The target was a Pseudomonas type II toxin-antitoxin mRNA interferase toxin of the RelE/StbE family, possibly one domain of it: MFKIQTTEQFRADFRLQLSRGPDLAAFKDVVRHLEKQLPLPPRHCDGQLVGAPGRWCCLVSYDWWLIYQCDIRAGAITLEQTGPHSYLFE

The starting antibody Fv, numbered sequentially along its heavy (H:) and light (L:) chains, was: VH: QVQLVQSGAEVKKPGASVKVSCKGSGYTFTDRYIHWVRQAPGQRLEWIGEINPEISKAKYNQKFKGRVTLTVDISASTAYMELSSLRSEDTAVYYCARIGEEDLGLIWGQGTLVTVSS VL: DVVMTQSPLSLPVTPGEPASISCRSSQSLKEYLGVMLLNWYLQKPGQSPQLLIYGASNRASGVPDRFSGSGSGTDFTLKISRVEAEDVGVYYCMQLWESPWTFGQGTKVEIK

Backbone model:
């Protein structure tokens, strides 16, 4: 089981995203897959960020993206940013 | 300032339907889900469901699934809750609400009394 | 569903004295990624509910410091250090941990 860590930026992003009213169950499921090192189902569109080795991006639910770092040596997933596509990439 | 203003009180007979409106102002209507909650006399608050107004996607408390329909009219910044096959135990005040940005607390409409009587 | 159970259900209080309200959840409400998903509301007579406490322990904007919240896991408490006449109404705890969102039965605070 990988350890789940969060950054200050993620925690701020997460509260803002929760204020939209999104499906928290989908987020919990994504985190559970990451903890267990299970492949995310294709609907989550998991992929590495271009030009950012070790950093990944996946779709939690409609217009809710998660950026995370996977450190296999430390056995840790660090949740770095989350939110709408426009917030994260524009 | 954020406001949710609901339609007026309704009196209905058993078996009928009711549609309550909730107009949002003071924010971008599609940025926040609209939640619906009811309170029967002397009883606790019950969450009915939610709708994402951007894509008109609703999720329902299983207790009400099959009888409740949540919809939106984005151009009017208005959400609707329709409850069908009314029974006397559906007599309640129905609230719309949205989540606040900093505190994740609900910002409530003024409530709509629906009375179901024969 | 997570069941929220409040006690007492009725709380007559002399003005100026403290009040304490308990809320228990049927499942542990753990802080999830830095967010505690437990709120307290006051519904004054004839009004919609209004937020008092969010995240189990944080006062909402404009709420007097005589209100405080505490707790974690399954046990949560709202305290009023000195009850005032304006504090009458029904107090509810609410969980946002999982759908459906659920509320306690309410605690009616009255001046005696």

All structures and binding effects described here were computed rather than measured.

The first mutant changed L:leucine 37 to methionine and was a poorer predicted binder than the starting design. In CDR-L1, L:Leu37 had only grazed target Leu18 and Leu24. Methionine settled against Leu24, but H:Leu104 lost its packing on target Ser19. That loss may have outweighed the contacts gained here and elsewhere.

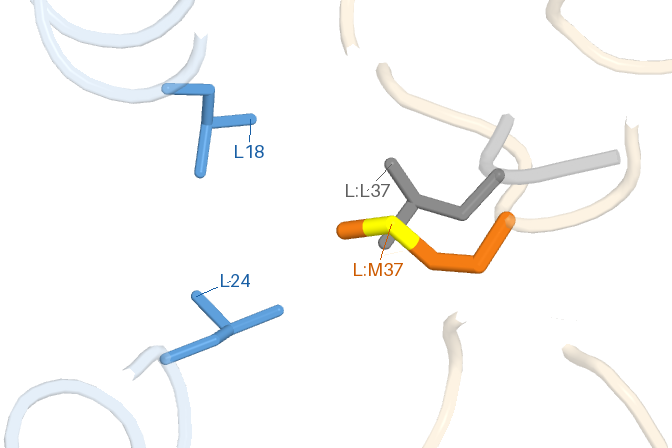
L:leucine 37 to methionine is shown with the old side chain gray, the new one orange, and target Leu18 and Leu24 blue. Here and below, any dashes link polar atoms that lie close in one sampled model; the text goes by what most predictions agree on, which may be fewer bonds.

Swapping L:valine 35 to glutamine together with L:tyrosine 54 to isoleucine gave a predicted loss. L:Val35 in CDR-L1 had rested on target Phe14 and Leu18, whereas glutamine lay against Phe14 and Arg15. The framework swap removed a faint touch on target Arg15, and H:Leu104 again left target Ser19. Poorer hydrophobic cover of Leu18 was a plausible cause, although neither swap was tested alone.

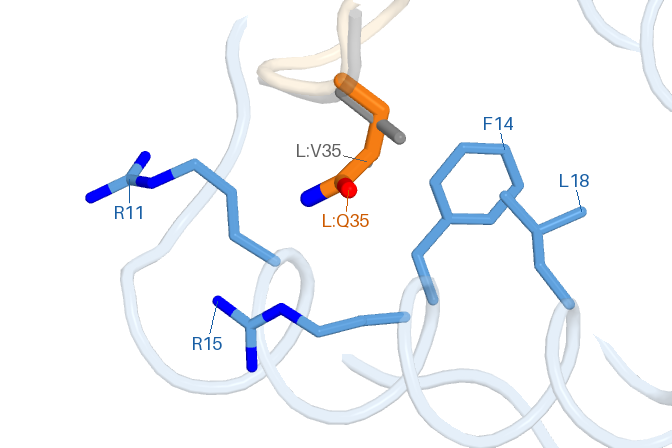
L:valine 35 to glutamine is shown beside target Arg11, Phe14, Arg15 and Leu18.

Changing H:leucine 104 to glutamate was predicted to be severely damaging. This CDR-H3 leucine had packed against Leu18 and Ser19 on a target helix, and the mutant could not be placed reliably on the target. A carboxylate is costly to bury beside a leucine, which may explain the result.

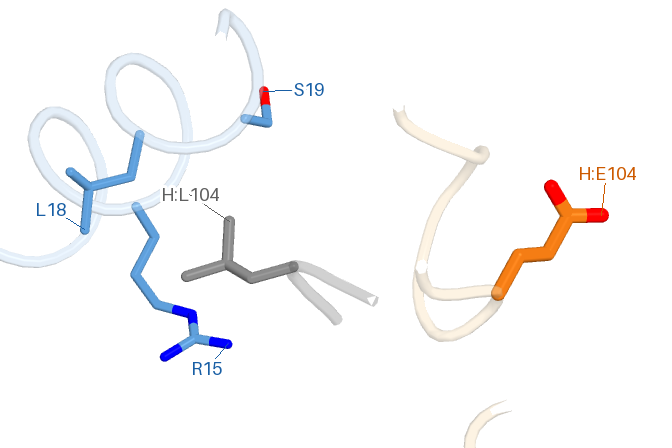
H:leucine 104 to glutamate is overlaid on the earlier pose, with target Arg15, Leu18 and Ser19.

The calculation strongly disfavored H:aspartate 31 to isoleucine, in CDR-H1. The aspartate had made only glancing contact with target Arg20, and the mutant had no dependable binding geometry. So slight a contact did not explain so large a loss.

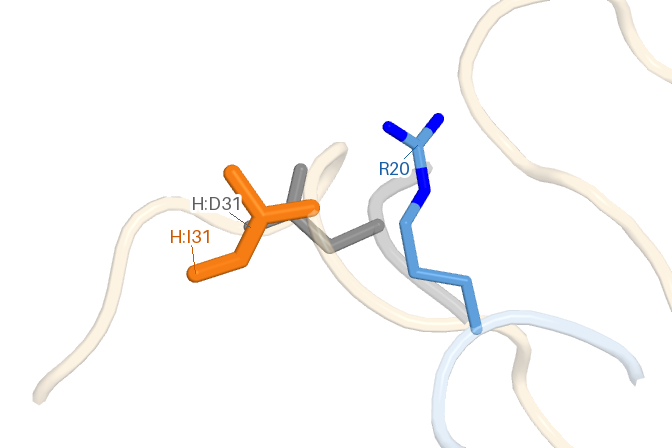
H:aspartate 31 to isoleucine is shown near target Arg20.

Next door, H:arginine 32 to histidine brought a predicted gain, and this mutant became the current lead. Histidine kept the hydrogen bond to the backbone of target Ser19 and the packing on Arg20, while adding packing on Ser19. H:Asp31 also formed a salt bridge with target Arg20. A compact, largely neutral ring probably suited that arginine's surroundings better than another positive charge.

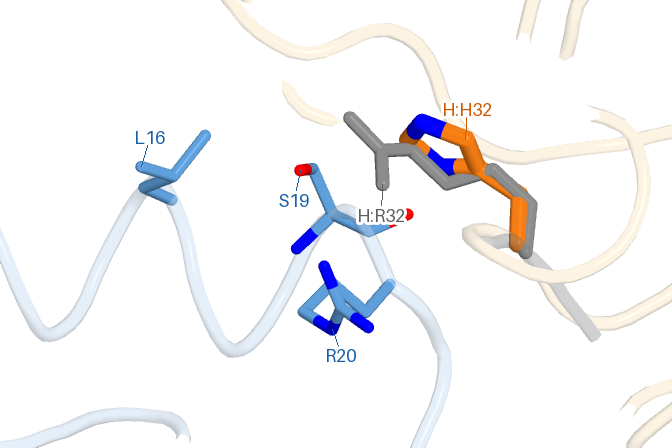
H:arginine 32 to histidine is shown with target Leu16, Ser19 and Arg20.

Taking H:histidine 32 to tyrosine was computed to be unfavorable. Tyrosine still lay against target Ser19 and Arg20 but made no hydrogen bond to the Ser19 backbone. The larger ring apparently could not put its donor where histidine had.

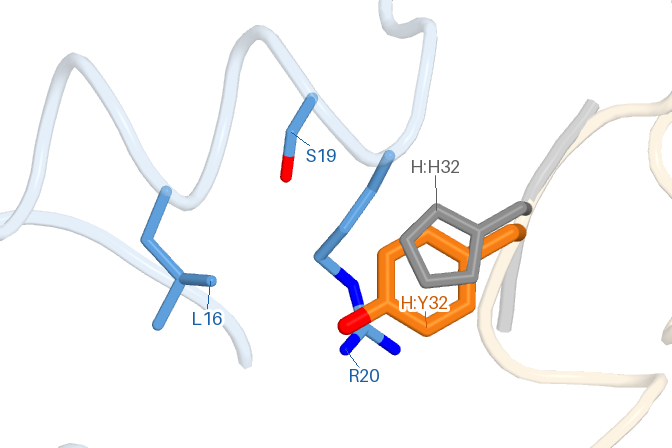
H:histidine 32 to tyrosine appears beside target Leu16, Ser19 and Arg20.

A mutant combining H:lysine 59 to histidine with L:valine 35 to asparagine was a much poorer predicted binder. In CDR-H2, the salt bridge from H:Lys59 to target Asp23 dwindled to a faint touch, while L:Asn35 gave up valine's hold on target Phe14 and Leu18. Despite some new light-chain contacts, L:Leu33 left target Phe27 and Leu79, and H:Asp31 lost its salt bridge. Both charge pairing and hydrophobic packing seemed to suffer, but their shares could not be separated.

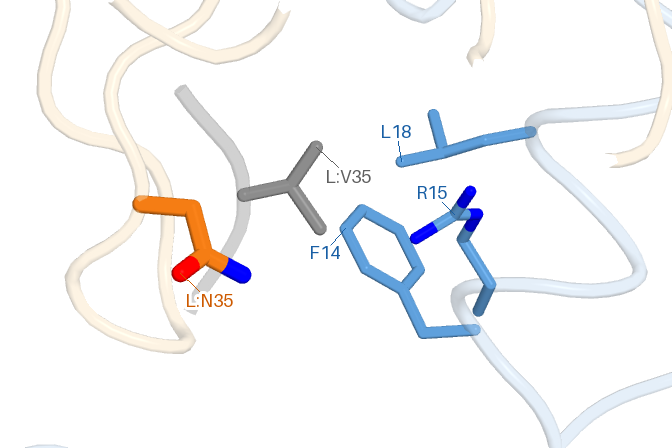
L:valine 35 to asparagine is shown with target Phe14, Arg15 and Leu18.

The CDR-H2 swap of H:glutamate 54 to arginine produced a predicted loss. In the current lead, glutamate packed against target Tyr62, close to the like charge of Asp63. Arginine formed no salt bridge with Asp63 and scarcely reached Tyr62, and the bridge between H:Asp31 and target Arg20 disappeared. Any relief of repulsion apparently failed to repay those losses.

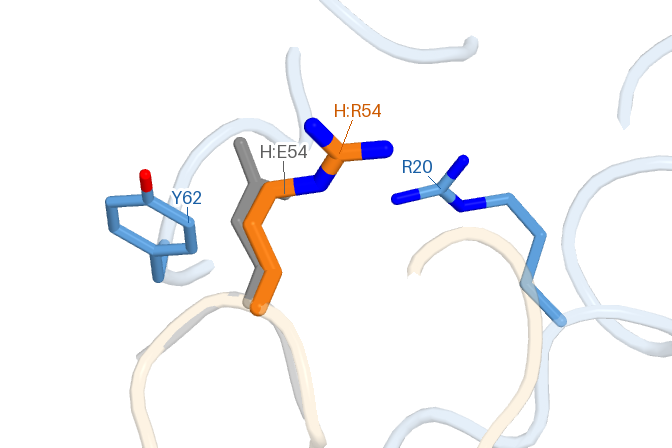
H:glutamate 54 to arginine is drawn with target Arg20 and Tyr62.

In CDR-H3, H:isoleucine 99 to proline was disfavored by the calculation. Proline kept the contact with target Ser19 and added Gly21, while H:Asp103 and L:Gly34 gained polar contacts with target Arg15. However, H:Glu101 and H:Leu104 came away from Ser19, and H:Asp31 lost its salt bridge. Proline's restricted backbone may have reshaped the loop at the expense of its fit around the serine.

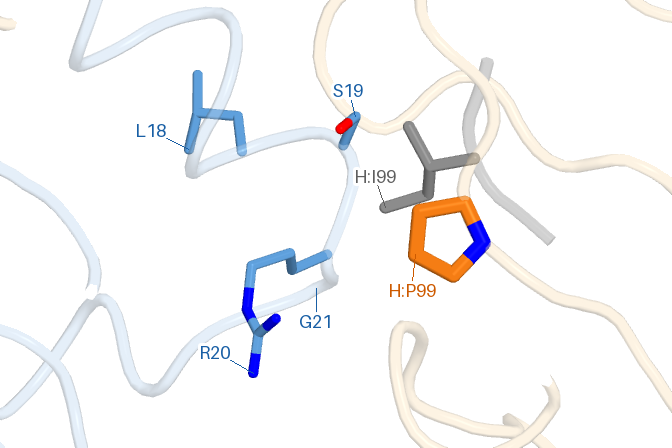
H:isoleucine 99 to proline is shown against target Leu18, Ser19, Arg20 and Gly21.

Swapping H:glutamate 54 to tyrosine led to a large predicted loss. Tyrosine packed against target Tyr62, as glutamate had, so the contacts offered no explanation.

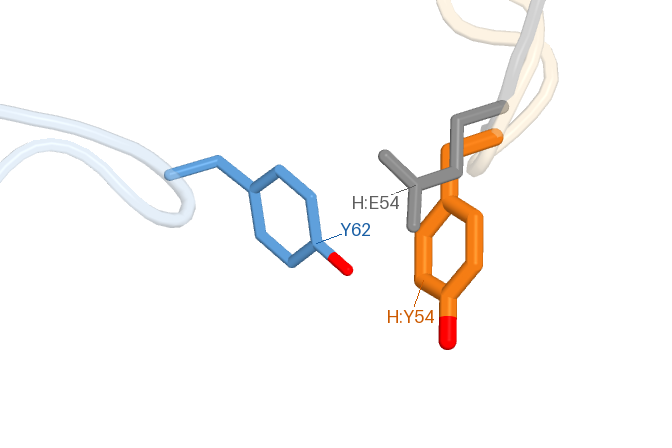
H:glutamate 54 to tyrosine appears next to target Tyr62.

The swap of L:leucine 29 to isoleucine was predicted to be advantageous and joined H:His32 in the current lead. Neither side chain made lasting contact with the target. The beta-branched residue may have helped shape CDR-L1, which presented L:Tyr32 and L:Leu33 to the target, but the contacts did not reveal a cause.

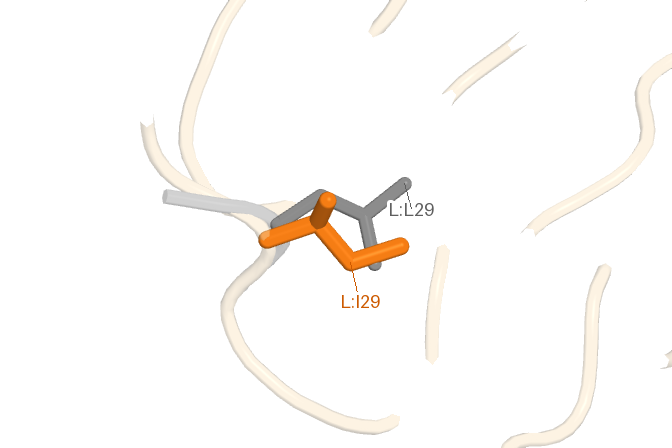
L:leucine 29 to isoleucine is shown with no target residue near enough to draw.

Changing H:histidine 32 to glutamine made a poorer predicted binder. Glutamine only brushed target Ser19 and Arg20, and both the hydrogen bond to Ser19 and the neighboring H:Asp31 salt bridge were lost. A new backbone hydrogen bond between H:Glu102 and target Arg15 did not compensate. The flexible amide probably filled this site less well than the ring.

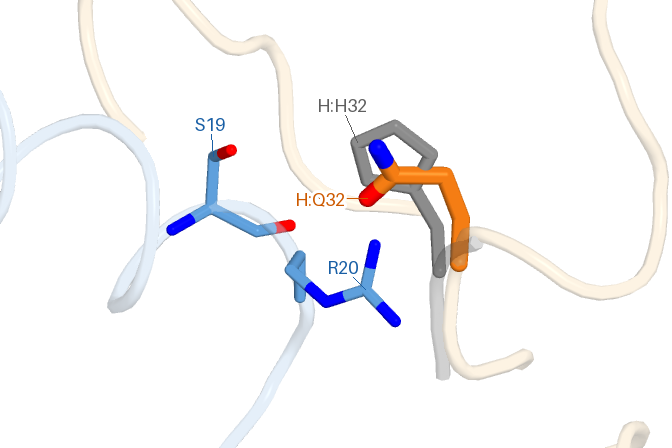
H:histidine 32 to glutamine is drawn beside target Ser19 and Arg20.

The swap of H:aspartate 31 to tyrosine was predicted to be tolerated, with no clear change, and was not kept. The salt bridge with target Arg20 gave way to a marginal contact. This suggested that the bridge was dispensable, and that its disappearance alone did not account for earlier losses.

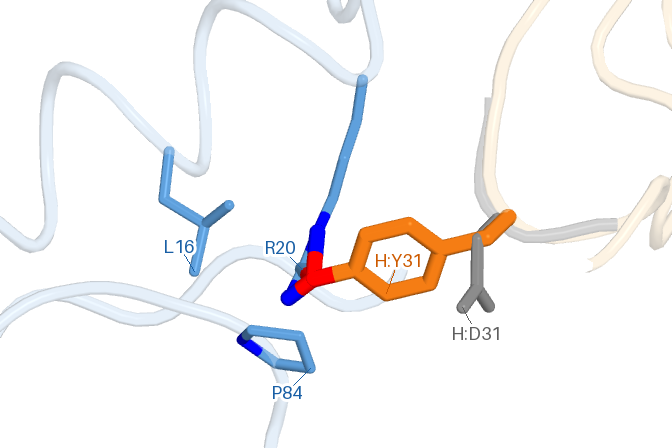
H:aspartate 31 to tyrosine is shown with target Leu16, Arg20 and Pro84.

Pairing H:aspartate 31 to glutamate with L:lysine 30 to proline was computed to be favorable, and both swaps entered the current lead. H:Glu31 merely grazed target Arg20 instead of bridging to it, and H:His32 lost its packing on target Ser19 but kept the hydrogen bond. Neither L:Lys30 nor L:Pro30 steadily touched the target. The gains lay in CDR-L3, where L:Trp97 reached target Leu24 and L:Glu98 formed a salt bridge with target Lys28. Proline might have stiffened CDR-L1 and helped seat the light chain, but neither swap could be credited separately.

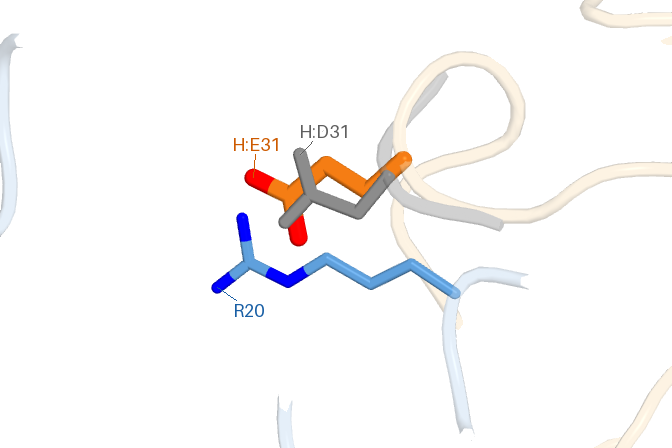
H:aspartate 31 to glutamate appears beside target Arg20.

Returning H:histidine 32 to arginine was computed to be about neutral, so histidine stayed. Arginine lost the hydrogen bond to target Ser19 and packed against Arg20 despite their like charges. Histidine's earlier advantage therefore seemed to depend on the surrounding sequence.

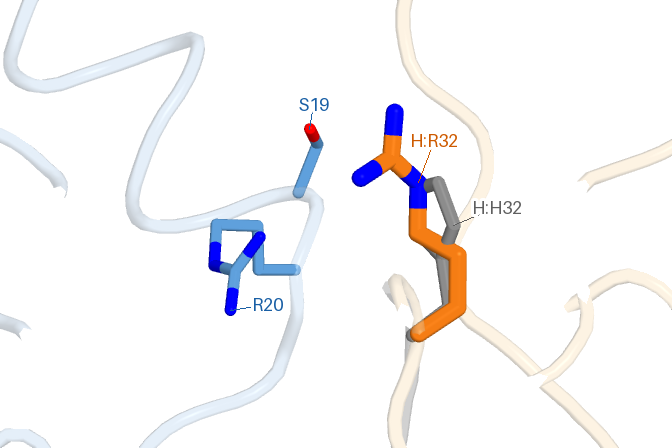
H:histidine 32 to arginine is shown near target Ser19 and Arg20.

In CDR-L1, L:tyrosine 32 to valine was predicted to be highly damaging. Tyrosine had lain across target Phe14, Phe27 and Lys28, whereas valine held no stable contact. It was probably too short to reach this aromatic patch, and new packing by H:Lys59 on target Asp23 and L:Leu37 on target Leu18 did not make up the difference.

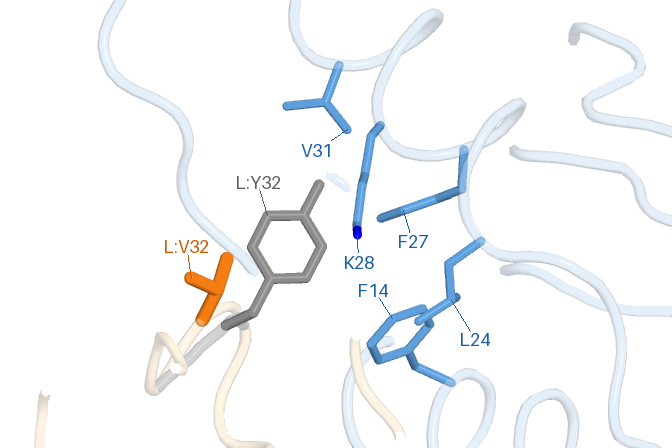
L:tyrosine 32 to valine is drawn with target Phe14, Leu24, Phe27, Lys28 and Val31.

Combining H:tyrosine 33 to tryptophan with H:leucine 104 to glutamate gave a predicted loss. In CDR-H1, tryptophan preserved the main-chain hydrogen bond with target Arg20 and the packing on Gly21 and Pro22, adding a hydrogen bond to the Gly21 backbone and contact with Asp23. H:Glu104, however, lost leucine's contacts with target Leu18 and Ser19. Among other shifts, H:Glu102 paired with target Arg15 and L:Trp97 left target Leu24. Its earlier result made H:Glu104 the likelier cause, leaving tryptophan's own effect unknown.

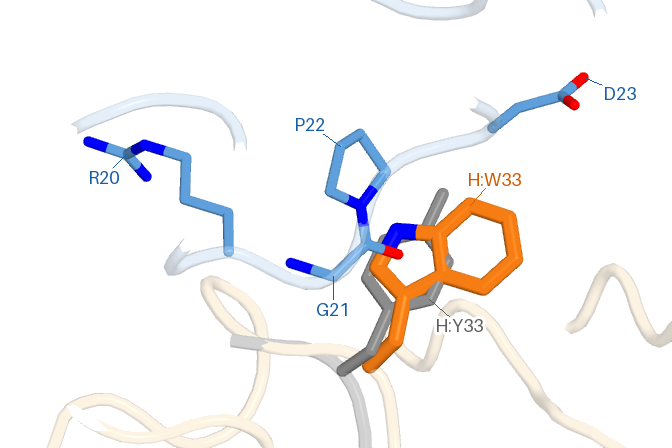
H:tyrosine 33 to tryptophan is shown along target Arg20, Gly21, Pro22 and Asp23.

A mutant carrying H:tyrosine 33 to leucine and H:leucine 104 to glycine was strongly disfavored by the calculation. No trustworthy complex emerged, so its contacts could not be read. Removing both the ring over target Gly21 and Pro22 and the side chain against Leu18 and Ser19 plausibly stripped away too much heavy-chain packing.

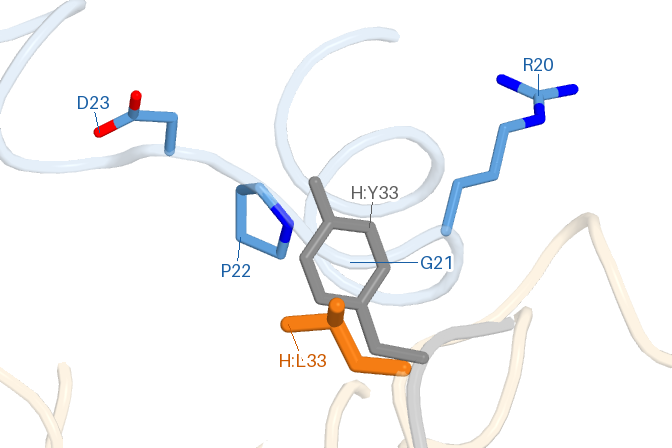
H:tyrosine 33 to leucine appears with target Arg20, Gly21, Pro22 and Asp23.

The best design overall carried H:Glu31, H:His32, L:Ile29 and L:Pro30. It was a far better predicted binder than the start, with a confidently modelled interface, and its sequence was: VH: QVQLVQSGAEVKKPGASVKVSCKGSGYTFTEHYIHWVRQAPGQRLEWIGEINPEISKAKYNQKFKGRVTLTVDISASTAYMELSSLRSEDTAVYYCARIGEEDLGLIWGQGTLVTVSS VL: DVVMTQSPLSLPVTPGEPASISCRSSQSIPEYLGVMLLNWYLQKPGQSPQLLIYGASNRASGVPDRFSGSGSGTDFTLKISRVEAEDVGVYYCMQLWESPWTFGQGTKVEIK

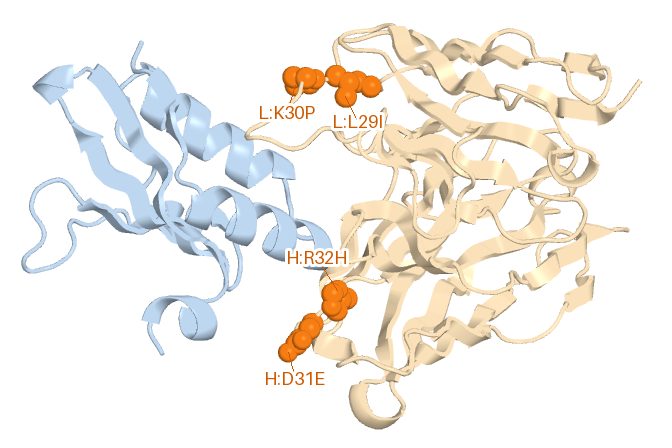
The whole final complex is shown with the target pale blue, the binder pale orange and the side chains that differ from the start as orange spheres.

The predictions favored a binder that covered the target's hydrophobic helical surface with CDR-L1. That meant a large aromatic at L:Tyr32 against target Phe14 and Phe27, an aliphatic L:Leu33 among target Phe10, Phe14, Phe27 and Leu79, and a small nonpolar L:Val35 on target Phe14 and Leu18. Alongside, L:Trp97 packed against target Leu24 and Lys28, and the acidic L:Glu98 paired with that lysine. Two of the predicted gains involved L:Ile29 or L:Pro30, suggesting that loop residues without target contacts also deserved attention.

On the heavy chain, the calculation favored a close fit along target Leu18 to Asp23. This came from a hydrophobic H:Leu104 on Leu18 and Ser19, H:Ile99 on Ser19, an aromatic H:Tyr33 over Gly21 and Pro22, and a positive H:Lys59 opposite Asp23. H:His32 bonded to the target's Ser19 backbone, although arginine did about as well in the final background. H:Glu54 and H:Ile55 covered target Tyr62, with glutamate preferred to arginine or tyrosine.

The predictions argued against shortening L:Tyr32, putting an acid in place of H:Leu104, or replacing H:Ile99 with proline, H:Asp31 with isoleucine, or H:His32 with tyrosine or glutamine. Polar replacements for L:Val35 also looked unfavorable, though they were tested only in pairs. New contacts with target Arg15 never rescued a mutant that had loosened its hold on Leu18 or Ser19.